# Fitting a nanobody to the helices of FliT

The helical site considered here, on the flagellar protein FliT from Clostridium, mixes greasy isoleucines with acidic, basic and neutral polar side chains. A binder has to cover the hydrocarbon without stripping water from polar groups that get no partner in return. This series tested nanobody mutations against that surface, comparing each variant with the baseline, the best design up to that point. All structures and binding effects described here came from computational prediction, and none was measured.

Target sequence: MNELLKEYKDTSLSMVEKVKREEDISSFLKKRDSIINEINSLDIDKQIICDEIKALNIIEIEDELEKLIKNNMLNVKKEIKKIKQSREAYKRYADFNGNALIFSTKR

Starting nanobody: QWQLVESGGGLVQAGGSLRLSCTASGFDFSPFIMGWYRQTAGNEREWVAFITRGGNTNYADSVKGRFTISRDNAKNTVYLQMNSLKPEDTAVYYCAASLLPFLQPSWGQGTPVTVSS

Predicted starting complex, target first:
Amino acid sequence: MNELLKEYKDTSLSMVEKVKREEDISSFLKKRDSIINEINSLDIDKQIICDEIKALNIIEIEDELEKLIKNNMLNVKKEIKKIKQSREAYKRYADFNGNALIFSTKR
Amino acid sequence: QWQLVESGGGLVQAGGSLRLSCTASGFDFSPFIMGWYRQTAGNEREWVAFITRGGNTNYADSVKGRFTISRDNAKNTVYLQMNSLKPEDTAVYYCAASLLPFLQPSWGQGTPVTVSS
């Protein structure tokens, strides 16, 4: 169990660096999920697991990762909203032209 | 010993509101991811919402916009504010605590919620 949590920690530290560079973390997330599934299968006392997580400072790494991911998600939402607003403005402009409105409503 | 105790369940008319509470005892829940699940008879538990240590929230699509999860670390308590309740929200609601995403949680005993039409 301790070696699994050390691997989880190392993977999470790698993810922190990847998120800072706005790089893909999909494979790292899958690796973390696999490690957690192995830990869940071992049926270990929750107090022992919690104590080891705390001793390895994994919670501090998780806090930083959560903050970084949240900031990236907010930036992505802003970009999607900006694109969507531009499409709506363009559509309204097309609808204002009488002939363009007629053609756009046909499809 | 670690305990999670839910309260605030009951009978409510459709369109009504309830506030569920879950209080941790025997441990400091502040480092935990807290969540709410619900279960109807003969079915598996369904995830409803979670809140991270940092206060980030996430919701199942079926409750988004109607339910709000919050936490008060000083009181070792997590809340689920349920508004615009529907008969399909009828279930036993369970509190859950885990230190890491998808790590097997500690469960509360459940509090029943019935939404009458």

Residues are numbered sequentially along each chain, without an antibody numbering scheme. At the start, the nanobody touched FliT through its three binding loops, CDR1, CDR2 and CDR3, and through Trp2 in its framework.

Step 1. L100I, in CDR3, was computed to be unfavorable. Leu100 had nestled against FliT's Tyr8, Ile36, Ile53 and Ile58, and isoleucine kept the first three but traded Ile58 for Glu62. The nanobody also lost Trp2's hydrogen bond to target Gln47 and Phe102's contact with target Asp33. Branching nearer the backbone probably suited this hydrophobic cluster less well.

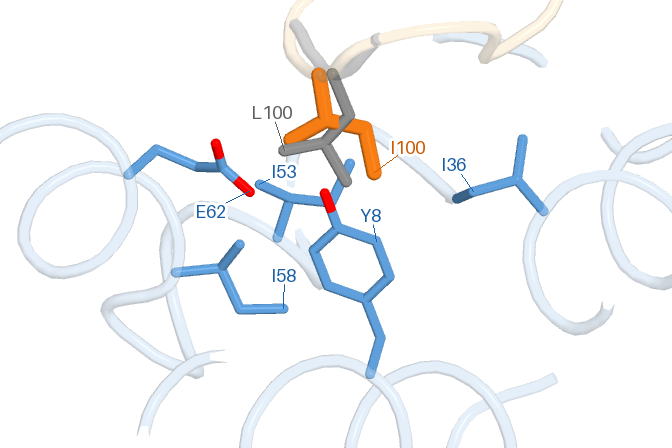
L100I near Tyr8, Ile36, Ile53, Ile58 and Glu62, with the old binder overlaid on the new pose, the old side chain gray, the new one orange and target residues blue. Dashes in these pictures mark polar contacts in a single prediction; the text goes by what most predictions agree on, which may be fewer bonds.

Step 2. L99R and L103F, both in CDR3, together ranked far worse. Leu99 had rested on target Cys50, Ile53 and Ile59, and Leu103 on Ile49. The variant could not be placed reliably, so its contacts were unknown. A charge on a greasy patch or an oversized ring could each have been responsible.

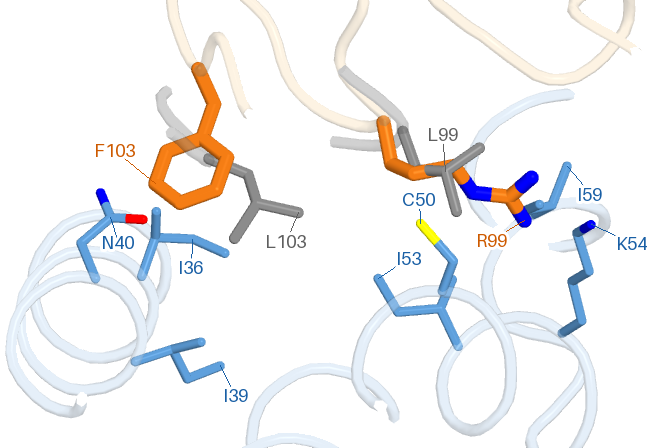
L99R and L103F overlaid on the earlier pose, near target Ile36, Ile39, Cys50, Ile53 and Ile59.

Step 3. F102G, in CDR3, was predicted to be advantageous and became the baseline. Phe102 had pressed its ring against target Asp33 while its backbone hydrogen-bonded to Asn40. Glycine kept only the backbone bond. A bulky nonpolar ring may have been a poor neighbor for a carboxylate, which is costly to shield from water.

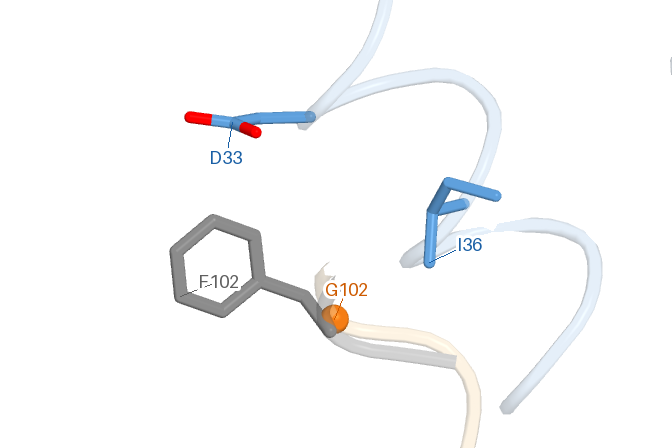
F102G beside target Asp33 and Ile36.

Step 4. The variant with P101Y and G102M was expected to be a weaker binder. Pro101 had grazed target Tyr8, Arg32, Ile36 and Glu62, whereas tyrosine brushed only Ile36. Met102 retained the backbone bond to Asn40. The nanobody shifted, bringing its Leu103 onto target Ile39 and its Gln104 onto Asn40, with a hydrogen bond to the Ile44 backbone. Lost proline rigidity or added bulk may have outweighed these gains.

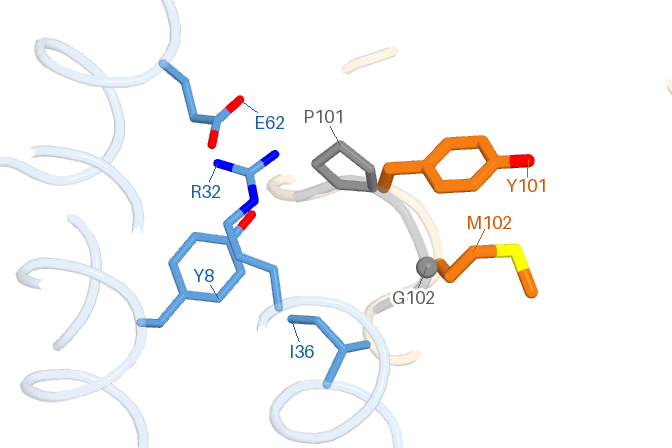
P101Y and G102M near target Tyr8, Arg32, Ile36 and Glu62.

Step 5. N56I, in CDR2, was predicted to be tolerated, without a gain, and was not kept. Asn56 had hydrogen-bonded to FliT's Glu66 and Lys70, and isoleucine lay against both instead. These charged side chains have hydrocarbon stems, so nonpolar contact plausibly made up for the missing bonds.

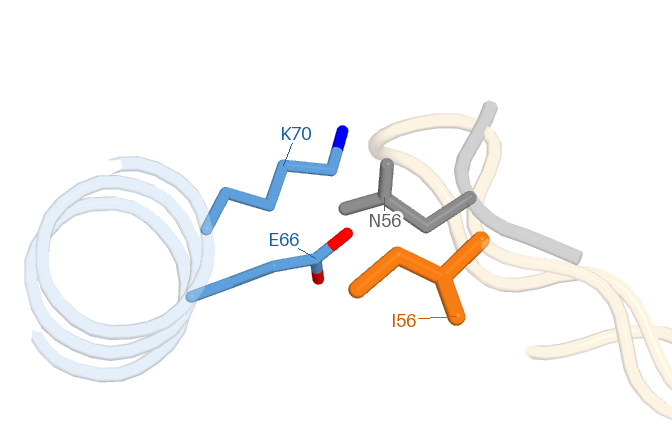
N56I beside target Glu66 and Lys70.

Step 6. Q104L, in CDR3, ranked about level with the baseline, which stayed in place. Gln104 had bonded to target Asn40 through its backbone, so leucine could preserve that link. It also leaned on Asn40, with no evident benefit.

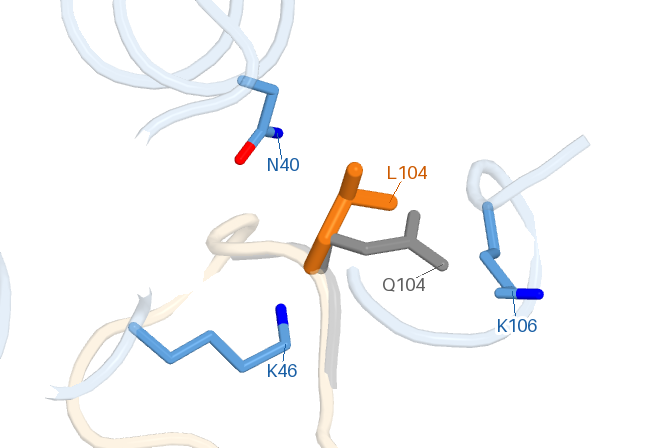
Q104L near target Asn40, Lys46 and Lys106, with the old binder overlaid on the new pose.

Step 7. Q104D was computed to be roughly neutral and was set aside. Aspartate kept the backbone bond to target Asn40 and added packing and another hydrogen bond there, while the nanobody's Trp2 lost its bond to Gln47. With amide, hydrocarbon and acid scoring alike, the backbone seemed to matter most at position 104.

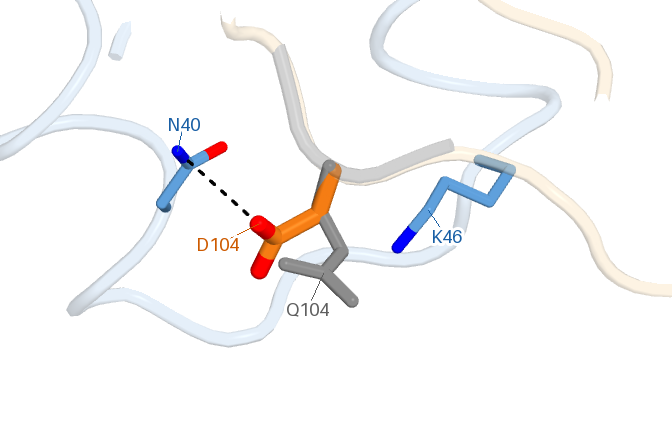
Q104D beside target Asn40 and Lys46.

Step 8. G102Y was predicted to be damaging. Tyrosine held the backbone bond to target Asn40 and put a ring back against Asp33, and the nanobody's Trp2 no longer rested on Gln47. As with phenylalanine, an aromatic group here appeared to cost more than its contact returned.

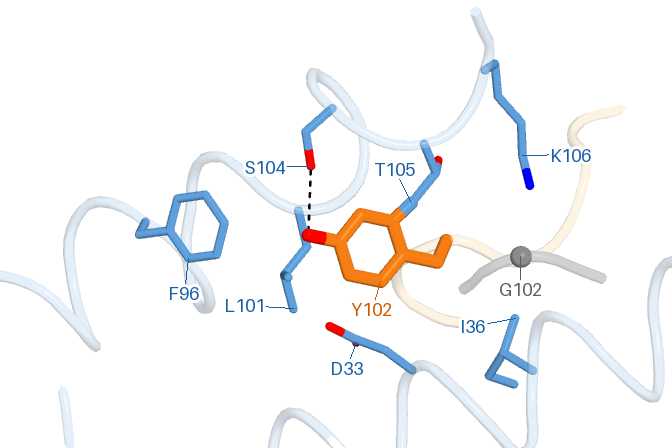
G102Y with nearby target residues, including Asp33 and Ile36.

Step 9. Combining N56T with L100Y gave what was expected to be a far weaker binder. In the baseline, Asn56 bonded to target Glu66 and Lys70, and Leu100 sat among Tyr8, Ile36, Ile53, Ile58 and Glu62. No trustworthy arrangement emerged for the variant. Earlier steps made the large, polar-tipped tyrosine the likelier cause, but neither mutation was tested alone.

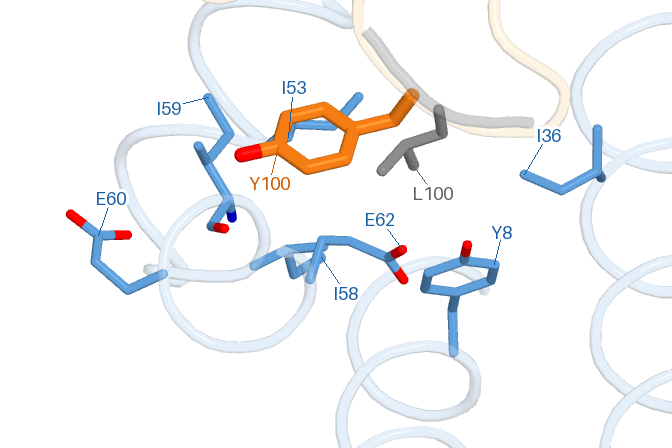
L100Y overlaid on the earlier pose, near target Tyr8, Ile36, Ile53, Ile58 and Glu62.

Step 10. L100F ranked far worse. Phenylalanine reached the same target residues as leucine, but the nanobody moved and its Leu103 came off FliT's Ile49. The ring may have fitted only by displacing the loop, suggesting that shape mattered here as well as hydrophobicity.

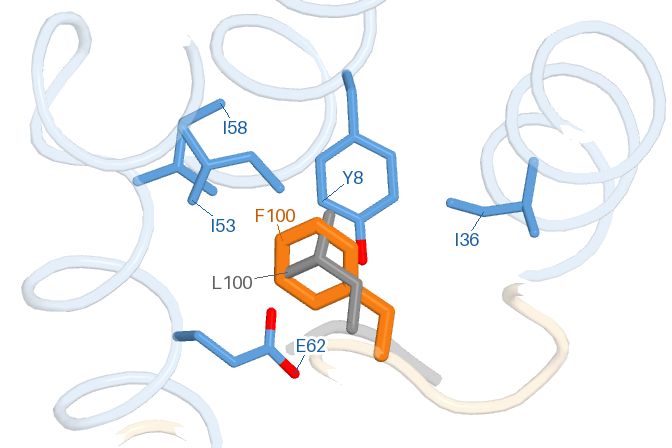
L100F among target Tyr8, Ile36, Ile53, Ile58 and Glu62.

Step 11. G54L in CDR2, paired with Q104L, was computed to be favorable, and both entered the baseline. Gly54 had scarcely reached target Glu66, whereas leucine lay across Asp63, Glu66 and Lys67. Leu104 kept the backbone bond to target Asn40, rested against it and added a backbone bond to Lys46. As the pose adjusted, Pro101 replaced Leu100 against target Glu62. Q104L alone had been neutral, which pointed to Leu54, although the two may have cooperated.

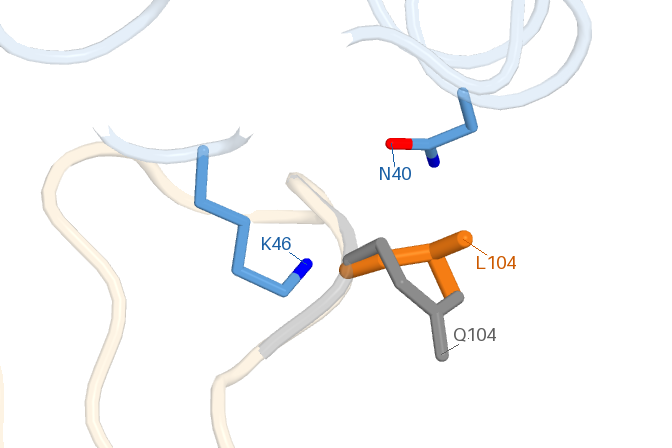
Q104L beside target Asn40 and Lys46.

Step 12. With P31I, in CDR1, the nanobody was expected to be a stronger binder, and the mutation was carried forward. Proline had only skimmed FliT's Lys54 and Ile59, while isoleucine settled against both, probably burying more hydrocarbon. Elsewhere, the nanobody's Phe32 left target Cys50, and its Leu103 moved from Ile49 to Ile36.

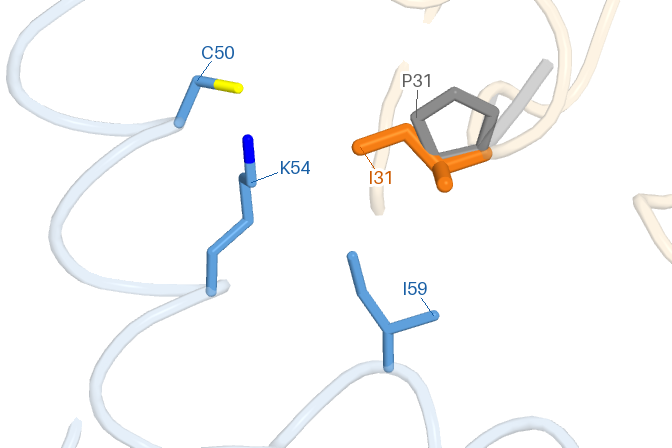
P31I near target Cys50, Lys54 and Ile59.

Step 13. G102S ranked about the same, so glycine stayed. Serine preserved the backbone bond to target Asn40, hydrogen-bonded to Asp33 and touched Ile36. The pose shifted, with Leu103 regaining target Ile49 and Leu100 losing Ile36. A small polar group seemed acceptable where rings were not.

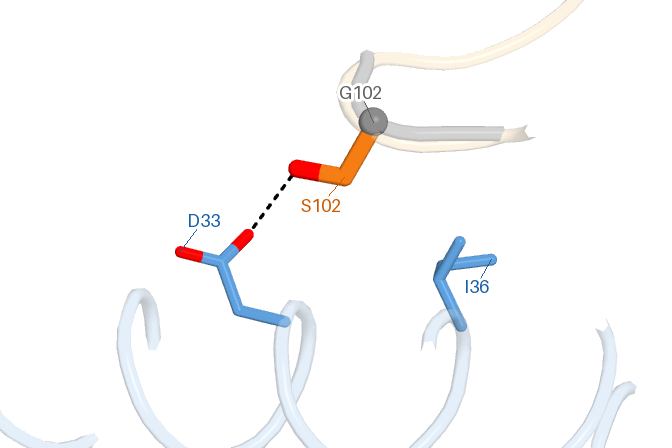
G102S beside target Asp33 and Ile36.

Step 14. I31L was predicted to be tolerated but no better, and the baseline kept isoleucine. Both isomers covered target Lys54 and Ile59, suggesting that this patch was less particular about branching than the cluster around Leu100.

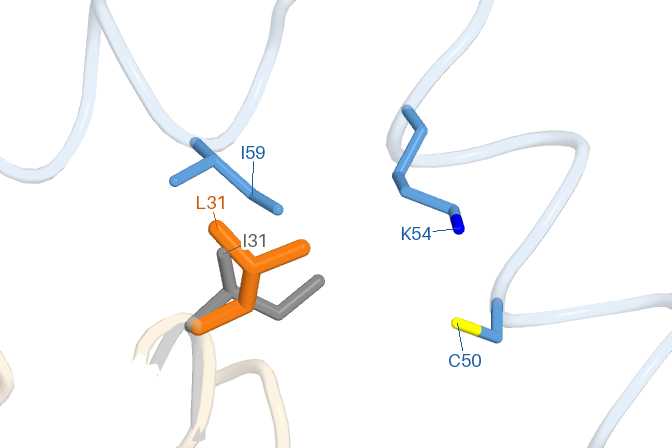
I31L near target Cys50, Lys54 and Ile59.

Step 15. P101L was computed to be unfavorable. Of proline's light contacts with target Tyr8, Arg32, Ile36 and Glu62, leucine retained only Ile36. The nanobody's Trp2 let go of Gln47 and its Leu100 of Ile53, although its Asp28 gained a salt bridge to Lys54, and its Asn56 and Leu103 gained packing on Glu66 and Ile39, respectively. Proline's value probably lay in shaping the loop.

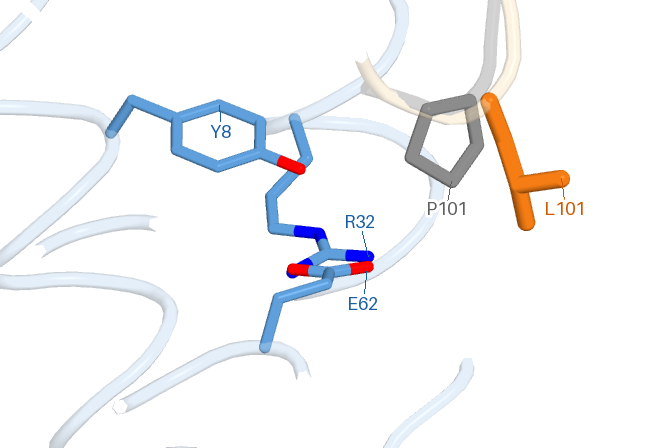
P101L near target Tyr8, Arg32 and Glu62.

Step 16. R53E in CDR2, together with L104F, was predicted to be severely damaging. Glu53 still touched target Ile59 but lost arginine's salt bridge and packing with Asp63. Phe104 spread over target Ile39, Asn40, Lys46 and Ile49, keeping the backbone bond to Asn40 but not to Lys46. The nanobody shifted and its Trp2 lost Gln47 and Cys50, while its Asp28, Ile31 and Leu54 picked up Lys54, Cys50 and Ile59, respectively. Repulsion between the two acids was a plausible cause, though the ring could have contributed.

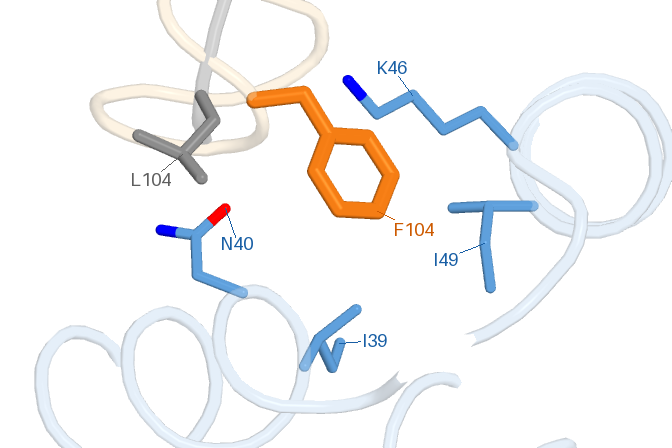
L104F among target Ile39, Asn40, Lys46 and Ile49.

The best design overall came from step 12. It carried P31I, G54L, F102G and Q104L, ranked far better than the start and had a confidently predicted interface.

Final nanobody: QWQLVESGGGLVQAGGSLRLSCTASGFDFSIFIMGWYRQTAGNEREWVAFITRLGNTNYADSVKGRFTISRDNAKNTVYLQMNSLKPEDTAVYYCAASLLPGLLPSWGQGTPVTVSS

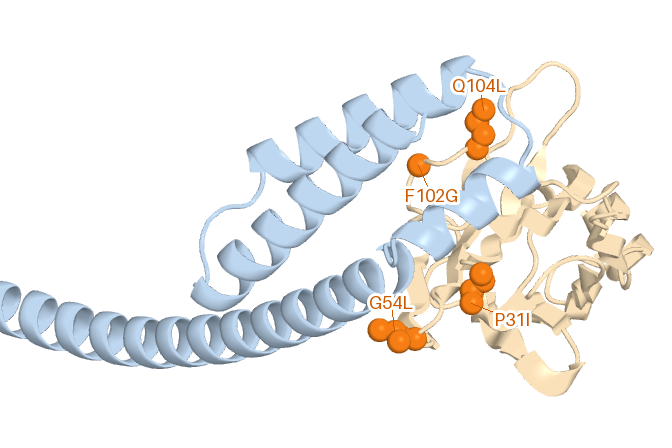
The final complex, with FliT pale blue, the nanobody pale orange and the side chains changed from the start as orange spheres.

For this target, the predictions favored an aliphatic core in CDR3, with Leu99 on FliT's Cys50 and Ile53, Leu103 on Ile36, and especially Leu100 among Tyr8, Ile36, Ile53 and Ile58. They preferred proline at nanobody position 101 and glycine or serine at 102, with the backbones of 102 and 104 bonding to target Asn40. Position 104 accepted varied side chains, and 56 took asparagine or isoleucine.

Around that core, they favored isoleucine or leucine at nanobody position 31 and leucine at 54, tested alongside Leu104. The best design also kept Arg53 paired with target Asp63, Thr52 bonded to Glu66 and Trp2 against Gln47. The changes to avoid were altered branching or a ring at 100, an aromatic at 102 and loss of Pro101. Arginine at 99, phenylalanine at 103 or 104 and glutamate at 53 also looked risky, though each was seen only in a double mutant.